The target is a DUF11 domain-containing protein from Cetobacterium: MKKLLTLFMIISATIFAEIKTELVAQKVVTSSEGKIERVSAENANPGDIINYSFFMTNEDNETATNLNPTIPIPMGTSLIPDTISPKDFKVTINGRDFYDFPIKVDGKDVPNSEYRVVSWSIPELKAKGEKKVELSVQIHTVNKN

The starting binder is an antibody Fv: VH: QVQLQESGPGLVKPSETLSLTCTVSGFSVNDHAWHWVRQAPGKGLEWLGVIDGEGFTLYNTPFTSRLTISVDTSKNQFSLKLSSVTAADTAVYYCARIDGFVIDHWGQGTLVTVSS VL: EIVLTQSPDFQSVTPKEKVTITCRASQSVEANLHWYQQKPDQSPKLLIKHASRLESGIPSRFSGSGSGTDFTLTINSLEAEDAATYYCQQTGDLFQTFGQGTKLEIK

The two are predicted to dock like this:
Amino acid sequence: MKKLLTLFMIISATIFAEIKTELVAQKVVTSSEGKIERVSAENANPGDIINYSFFMTNEDNETATNLNPTIPIPMGTSLIPDTISPKDFKVTINGRDFYDFPIKVDGKDVPNSEYRVVSWSIPELKAKGEKKVELSVQIHTVNKN
Amino acid sequence: QVQLQESGPGLVKPSETLSLTCTVSGFSVNDHAWHWVRQAPGKGLEWLGVIDGEGFTLYNTPFTSRLTISVDTSKNQFSLKLSSVTAADTAVYYCARIDGFVIDHWGQGTLVTVSS
Amino acid sequence: EIVLTQSPDFQSVTPKEKVTITCRASQSVEANLHWYQQKPDQSPKLLIKHASRLESGIPSRFSGSGSGTDFTLTINSLEAEDAATYYCQQTGDLFQTFGQGTKLEIK
């Protein structure tokens, strides 16, 4: 299992709590029987779907508030918007300005390949509590032209 | 024990490309995110950009057209290229490791002078 | 861009005195404000993370406080070895910035 260290921000407006984090990448496949499964992402190929799951554990005795975990979207992949969970999130195409999905430029939706980061709004994470945010991407295929 | 060492030419001519490498010991470059930070003589610290183990990069706005940060996992190194340099790019250049959103290790720094 | 403004730019201080350095952010960074010490001809060293958490191995005379936009680094009973330049850094934005620095000199 390939673990990714990503740039993410957890913002707390209260007394800082010790938050343990882990980002896990898994390949999403369809079994021969049509079931959606998650397997090791060590040998990801063009066209594969990769799920990124970001786990947060509050190891302190105090509630953390106003957390904004982020998951950066790898270059050469396209965001799959319906896979973003939880649903209270914002997206960016430049890493600085965050908006509701979808972002429009000149009245047109930005391609899913242009998104750089997804950020969530987590109002609180109770003492000893756990929370997960996740999204999936599709690895671009190589054009033969 | 984590160690970071910058290397590269200490003198670069104007309009050419400044190229530096950070060699990482004690950890894999894939396990952390890495900064480049510079400090002009007598001035403060200036963040240049960051790269993570998946090759995701962000560059500080003034540098977006001139800066490239890359990683070489086979050599456990990451690198900086800054094109079209001027005297204003003369600085000590630091590589740095991020742990928990903070820089917990800094390289020793290398002075790069941009001069004819 | 989040701009960090430190005060003062420079301060001449006497050993054993209490020293206070401030950092003001142009917008809220919550608790994502960190302090570094840089002695002459050395690399920066992490002192305080997340506004108030003292880094392991840093003397207890150093402390930090604040959240949102206003932050303070305090040195209680200054020692001669504390002569250095101090920088705040924000990580409340993916595009990180440093304050301009505060130089402390003894005497």

The site combines a largely hydrophobic stretch near the target's N-terminus, including Phe8, Met9, Ile10 and the polar Ser12, with a surface formed by Pro72, Gly95, Arg96, Phe98, Arg116 and Val117. Target residues carry no prefix, while H: and L: mark the binder's heavy and light chains, each numbered sequentially. Every complex here is modelled, so structures and outcomes are predictions, not measurements.

Each variant is built on the current lead and compared with it. Initially that is the starting binder, which has no reliable pose from which to read contacts.

Q: Does a variant with H:Ala33Phe in CDR-H1 and H:Phe101Tyr in CDR-H3 gain or lose affinity?

A: It loses predicted affinity. The added ring and hydroxyl leave the pose uncertain, so no contact explains why.

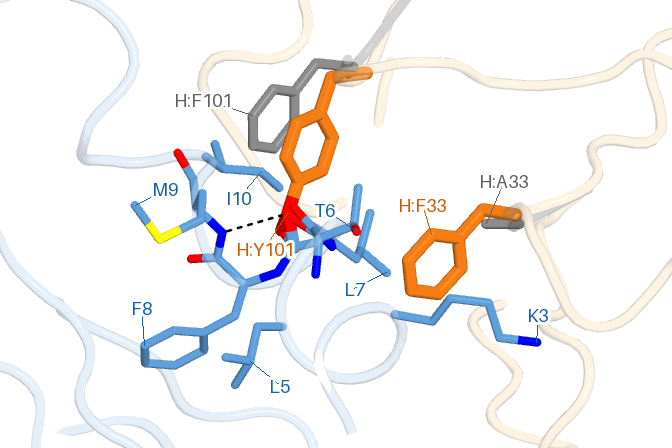
H:Phe101Tyr and H:Ala33Phe near target Leu5 to Ile10, with the old binder laid onto the new pose (old side chains gray, new ones orange, target residues blue). Here and below, any dashes link polar atoms that lie close in one sampled model; the text follows the consensus of the predictions, so the two can differ.

Q: Do H:Val50Met and H:Phe56Asp in CDR-H2, with L:Asp93Trp in CDR-L3, improve, impair or maintain binding?

A: They likely impair it, as modelled. One loop trades a ring for a charge and the other does the reverse, without yielding a dependable pose.

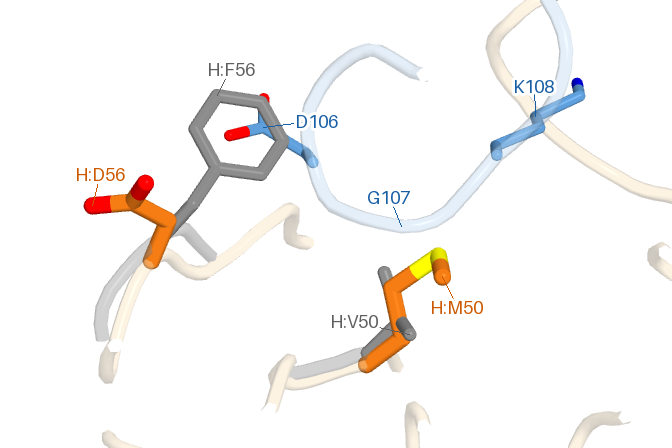
H:Phe56Asp and H:Val50Met, overlaid near target Asp106, Gly107 and Lys108.

Q: Do H:Thr57Gln in CDR-H2, plus L:Gly92Val and L:Asp93Ile in CDR-L3, make the binder less effective?

A: Yes, it is predicted to be less effective. CDR-L3 becomes greasier, but the placement is too doubtful to supply a reason.

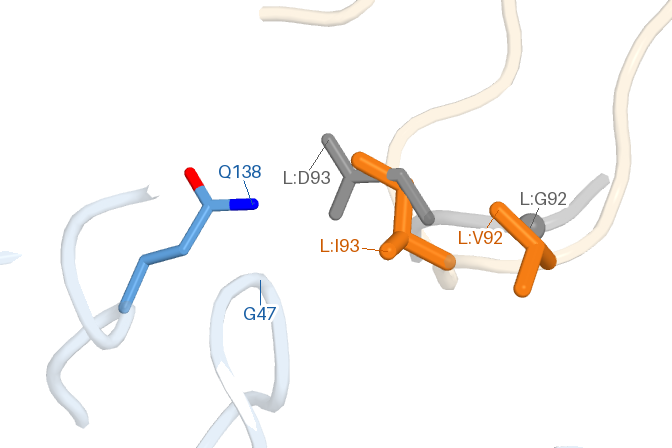
L:Asp93Ile and L:Gly92Val, overlaid near target Gly47 and Gln138.

Q: Would shortening an acid with L:Glu30Asp in CDR-L1 and reversing a charge with L:Asp93Lys be a step backward?

A: Yes, computed binding worsens. Again there are no trustworthy contacts to interpret.

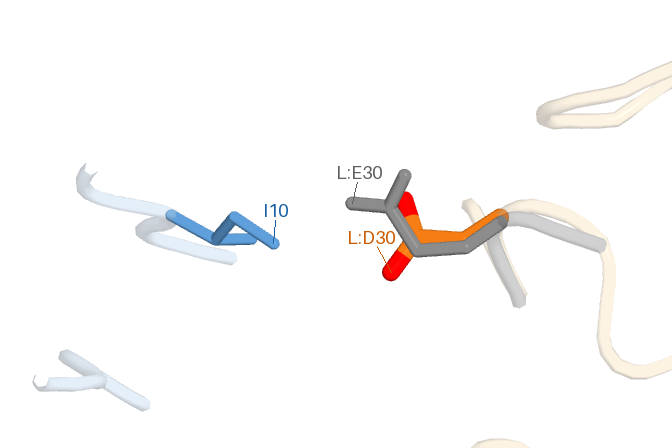
L:Glu30Asp, overlaid near target Ile10.

Q: True or false: L:Asp93Gln and L:Leu94Lys, which make CDR-L3 more positive, would boost affinity.

A: False; predicted affinity goes down. The pose stays unresolved, and the starting binder remains the current lead.

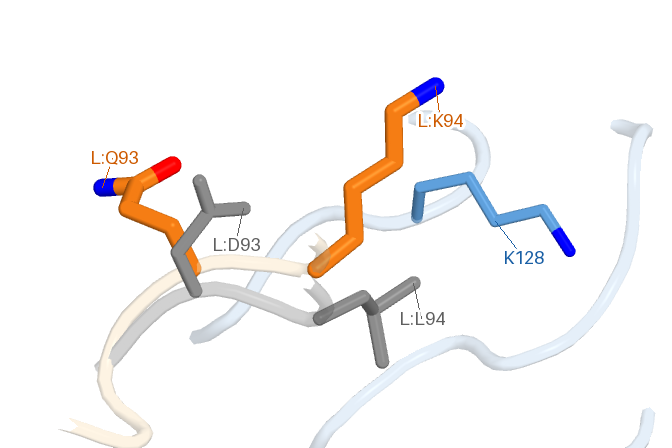
L:Leu94Lys and L:Asp93Gln, overlaid near target Lys128.

Q: Is affinity gained or lost with H:Ile98His and L:Gly92His, which put a histidine in each CDR3?

A: The predicted gain is large, and this variant becomes the current lead. In its well-defined pose, H:His98 rests against Phe8 and hydrogen-bonds to the Met9 backbone, while L:His92 hydrogen-bonds to Ser12. Histidine offers both a flat face and polar nitrogens, which plausibly suits a greasy loop with exposed backbone. Neither change can be credited alone.

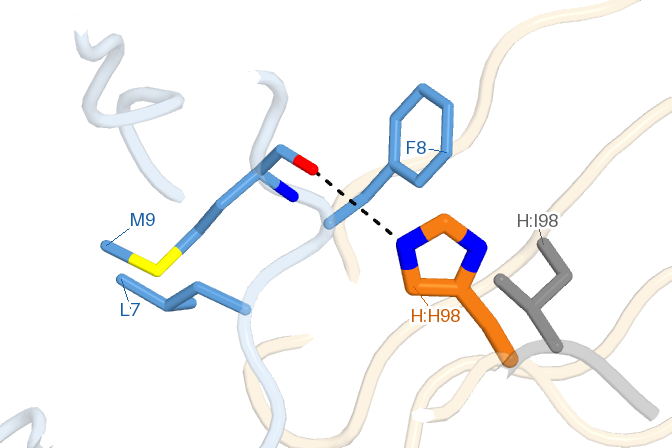
H:Ile98His beside target Leu7, Phe8 and Met9.

Q: In CDR-L1, L:Glu30 hydrogen-bonds to Ser12 and the Ala13 backbone and lies against Ala13 and Thr14. L:Asn32 touches and hydrogen-bonds to Ser12. Do L:Glu30Arg and L:Asn32Thr improve, impair or maintain binding?

A: They are expected to impair it severely, and the pose becomes unreliable. Threonine may be too short to reach Ser12, and arginine may fit poorly beside it.

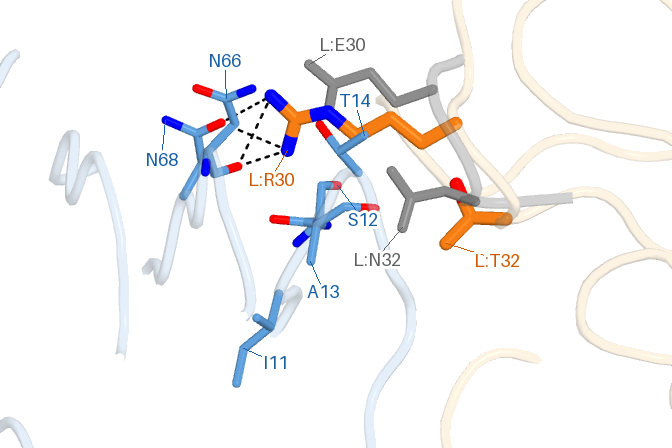
L:Glu30Arg and L:Asn32Thr near target Ile11 to Thr14, Asn66 and Asn68.

Q: H:Asp31 grazes Thr6, L:Glu30 engages Ser12 to Thr14, and L:Thr91 brushes Ile10. Do H:Asp31Tyr, L:Glu30Tyr and L:Thr91Trp make the binder less effective?

A: Yes, far less effective in the prediction. No credible pose remains. Three large rings may crowd the target loop, though no contacts confirm this.

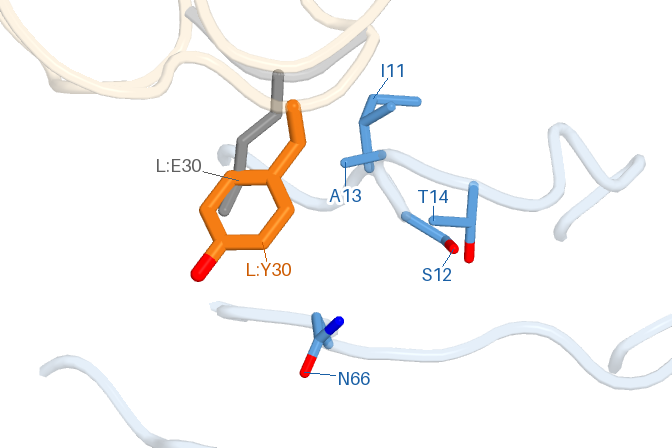
L:Glu30Tyr near target Ile11 to Thr14 and Asn66.

Q: H:Phe56 lies against Phe8, Pro72 and Val117, L:Asn32 holds Ser12, and L:Leu94 nestles among Phe8, Ile10, Gly95, Phe98 and Val117. Would H:Phe56Leu, L:Asn32Gly and L:Leu94Val be a step backward?

A: Yes, modelled binding worsens sharply, and the binder can no longer be placed reliably. All three side chains shrink, probably sacrificing hydrophobic packing along with a hydrogen bond.

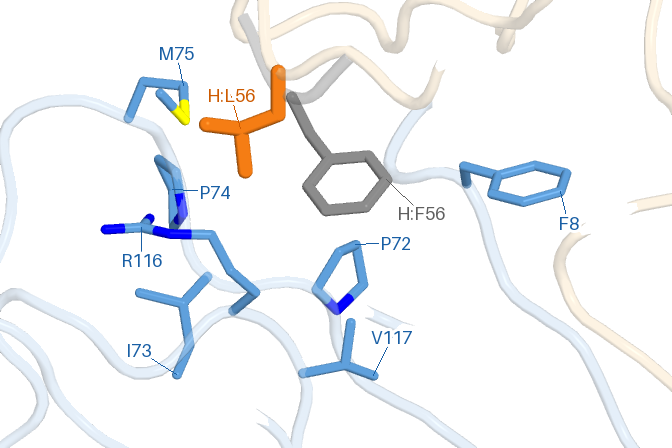
H:Phe56Leu laid onto the earlier pose, near target Phe8, Pro72, Arg116 and Val117.

Q: H:Asn30 skims Thr6, and L:Glu30 hydrogen-bonds to Ser12 and Ala13. In CDR-L2, L:Arg53 leans on Phe16 and Ala17 and forms salt bridges with Glu18 and Asp60. True or false: H:Asn30Ser, L:Glu30Gly and L:Arg53Lys would boost affinity.

A: True, predicted affinity goes up, and all three changes join the current lead. H:Ser30 has no lasting contact, L:Gly30 only grazes Ala13 and Thr14, and L:Lys53 just reaches Phe16 to Glu18. These lighter contacts do not explain the gain. Glycine might let CDR-L1 settle better, since L:Asn32 now also bonds to the Ala13 backbone, but its effect is not isolated.

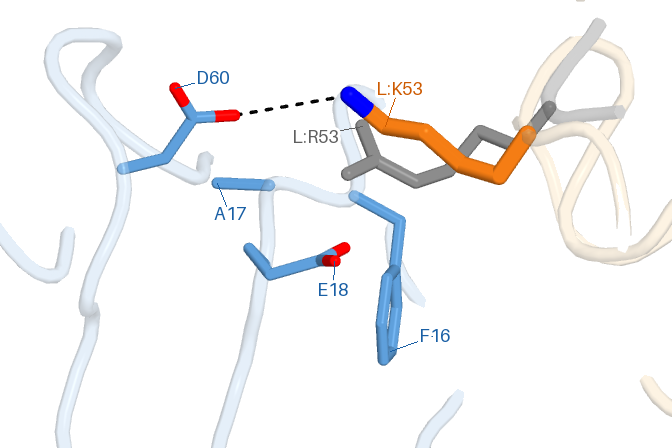
L:Arg53Lys beside target Phe16, Ala17, Glu18 and Asp60.

Q: H:Ala33 touches Phe8, and H:Phe56 spans Phe8, Pro72, Arg116 and Val117. Does a variant with H:Ala33Gln and H:Phe56Trp gain or lose affinity?

A: Neither; predicted affinity is about the same, so the current lead stays. H:Gln33 bonds to the Phe8 backbone and touches Met9. H:Trp56 keeps Pro72, Arg116 and Val117 and bonds to the Arg116 backbone, while H:Phe101 reaches Phe16. However, H:His98 lets go of Phe8 and Met9, and H:Glu54 leaves Pro74, so gains and losses may cancel.

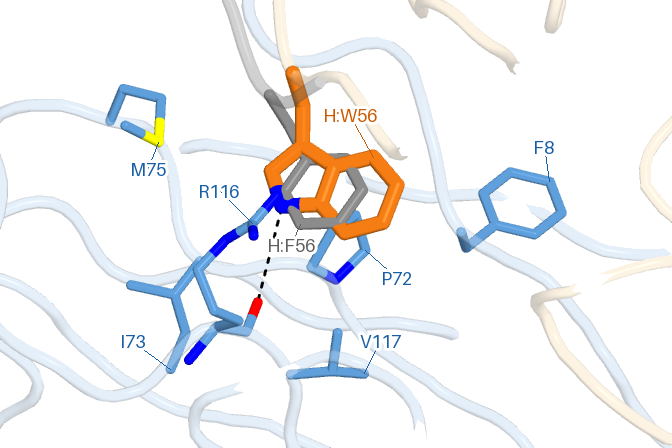
H:Phe56Trp near target Phe8, Pro72, Arg116 and Val117.

Q: The H:Asp31 backbone bonds to Thr6, H:Ala33 meets Phe8, and L:Asn32 bonds to Ser12 and Ala13. Do H:Asp31Gly, H:Ala33Glu and L:Asn32Asp improve, impair or maintain binding?

A: They greatly impair computed binding. H:Gly31 and H:Glu33 keep those contacts, but L:Asp32 loses its bonds and merely brushes Ile11. H:His35 and H:His98 leave Phe8 and H:Glu54 leaves Pro74, although L:Asp93 gains a salt bridge to Arg96. Aspartate lacks asparagine's hydrogen-bond donor, and a charge beside Phe8 may add to the cost.

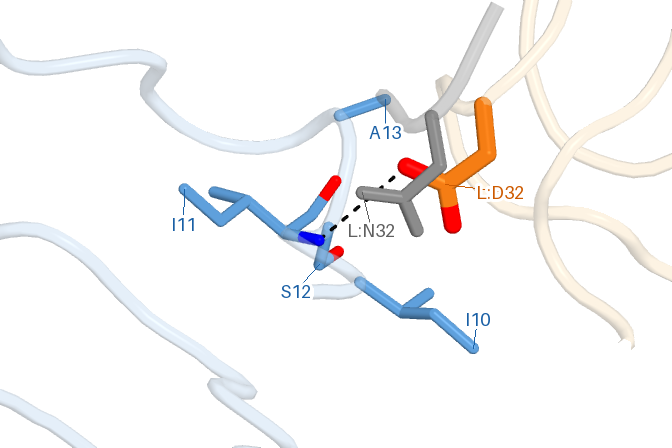
L:Asn32Asp beside target Ile10 to Ala13.

Q: L:His50 in CDR-L2 rests on Phe16, and L:Leu94 sits among Phe8, Ile10, Gly95, Phe98 and Val117. Do L:His50Leu and L:Leu94Val make the binder less effective?

A: Yes, predicted binding is far weaker, with no convincing pose. Valine may underfill the hydrophobic hollow, and leucine cannot offer Phe16 a flat ring.

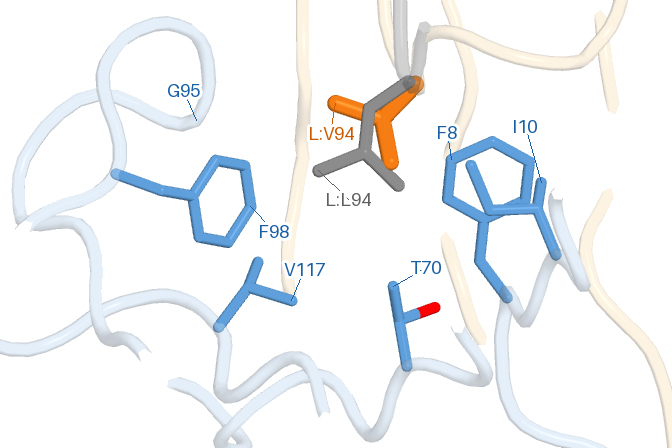
L:Leu94Val laid onto the earlier pose, near target Phe8, Ile10, Phe98 and Val117.

Q: H:Asp52 touches Leu7 and Phe8 and bonds to the Phe8 backbone. H:Phe56 links Phe8 with Pro72, Arg116 and Val117, and L:Phe95 covers Gly95 and Arg96. Would H:Asp52Met, H:Phe56Leu and L:Phe95Tyr be a step backward?

A: Yes, a large one in modelled binding. H:Met52 and H:Leu56 touch only Pro72, H:His35 and H:Val50 lose Phe8, and H:Glu54 loses Leu7. L:Tyr95 keeps its neighbours and adds a bond to the Asn94 backbone, while H:Ser30 meets Thr6 and H:Phe101 meets Phe16. The looser hold on Leu7 and Phe8 probably outweighs these additions.

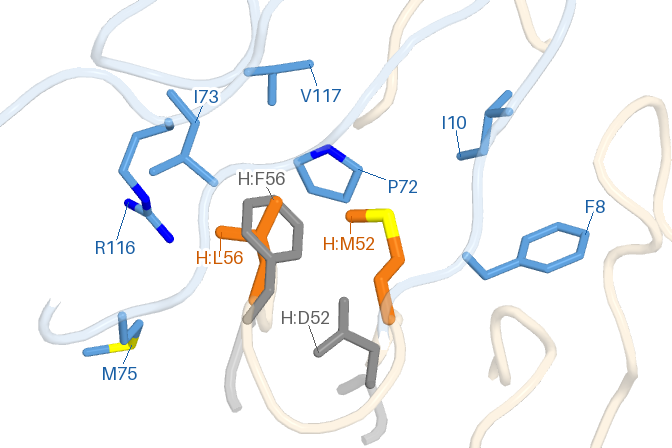
H:Phe56Leu and H:Asp52Met near target Phe8, Pro72, Arg116 and Val117.

Q: H:Ala33 and H:His98 both touch Phe8, and the histidine bonds to the Met9 backbone. True or false: H:Ala33Arg and H:His98Phe would boost affinity.

A: False; predicted affinity falls steeply, and the pose becomes uncertain. Phenylalanine cannot make histidine's hydrogen bond, and arginine probably brings unwelcome bulk and charge beside Phe8.

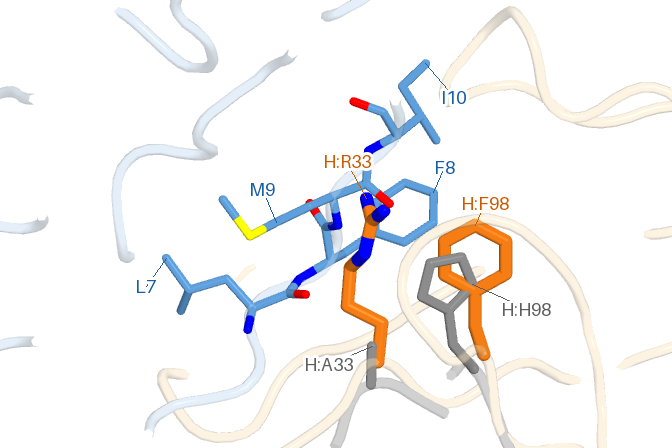
H:Ala33Arg and H:His98Phe laid onto the earlier pose, near target Leu7 to Ile10.

The best design overall carries H:Asn30Ser, H:Ile98His, L:Glu30Gly, L:Arg53Lys and L:Gly92His. Its interface is modelled with confidence, and it is predicted to bind far better than the start.

Its sequence is: VH: QVQLQESGPGLVKPSETLSLTCTVSGFSVSDHAWHWVRQAPGKGLEWLGVIDGEGFTLYNTPFTSRLTISVDTSKNQFSLKLSSVTAADTAVYYCARHDGFVIDHWGQGTLVTVSS VL: EIVLTQSPDFQSVTPKEKVTITCRASQSVGANLHWYQQKPDQSPKLLIKHASKLESGIPSRFSGSGSGTDFTLTINSLEAEDAATYYCQQTHDLFQTFGQGTKLEIK

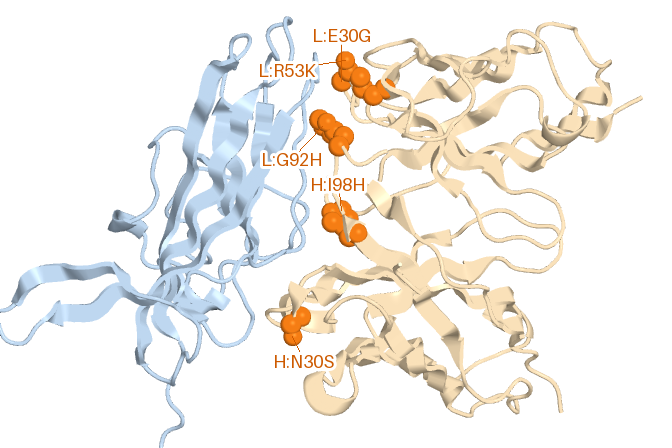
The whole final complex, with the target pale blue, the binder pale orange and side chains that differ from the start as orange spheres.

What does this target want? The predictions favor a binder that encloses Phe8, here with H:Ala33, H:His35, H:Val50, H:Asp52, H:Phe56, H:His98 and L:Leu94. An aromatic ring at H:56 and a leucine at L:94 also reach the surface around Val117, while H:Phe101 covers Met9 to Ile11 and L:Phe95 covers Gly95 and Arg96.

They also favor well-placed polar side chains along the same target loop: aspartate at H:52 and histidine at H:98 for the backbone of Phe8 and Met9, and asparagine at L:32 and histidine at L:92 for Ser12. The side-chain hydrogen bonds from L:30 and the salt bridges from L:53 appear dispensable.

Because every variant combines changes, the warnings are inferences. The predictions argue against charge at H:33, bulky residues at L:30, smaller side chains at H:56 or L:94, and giving up the amide at L:32.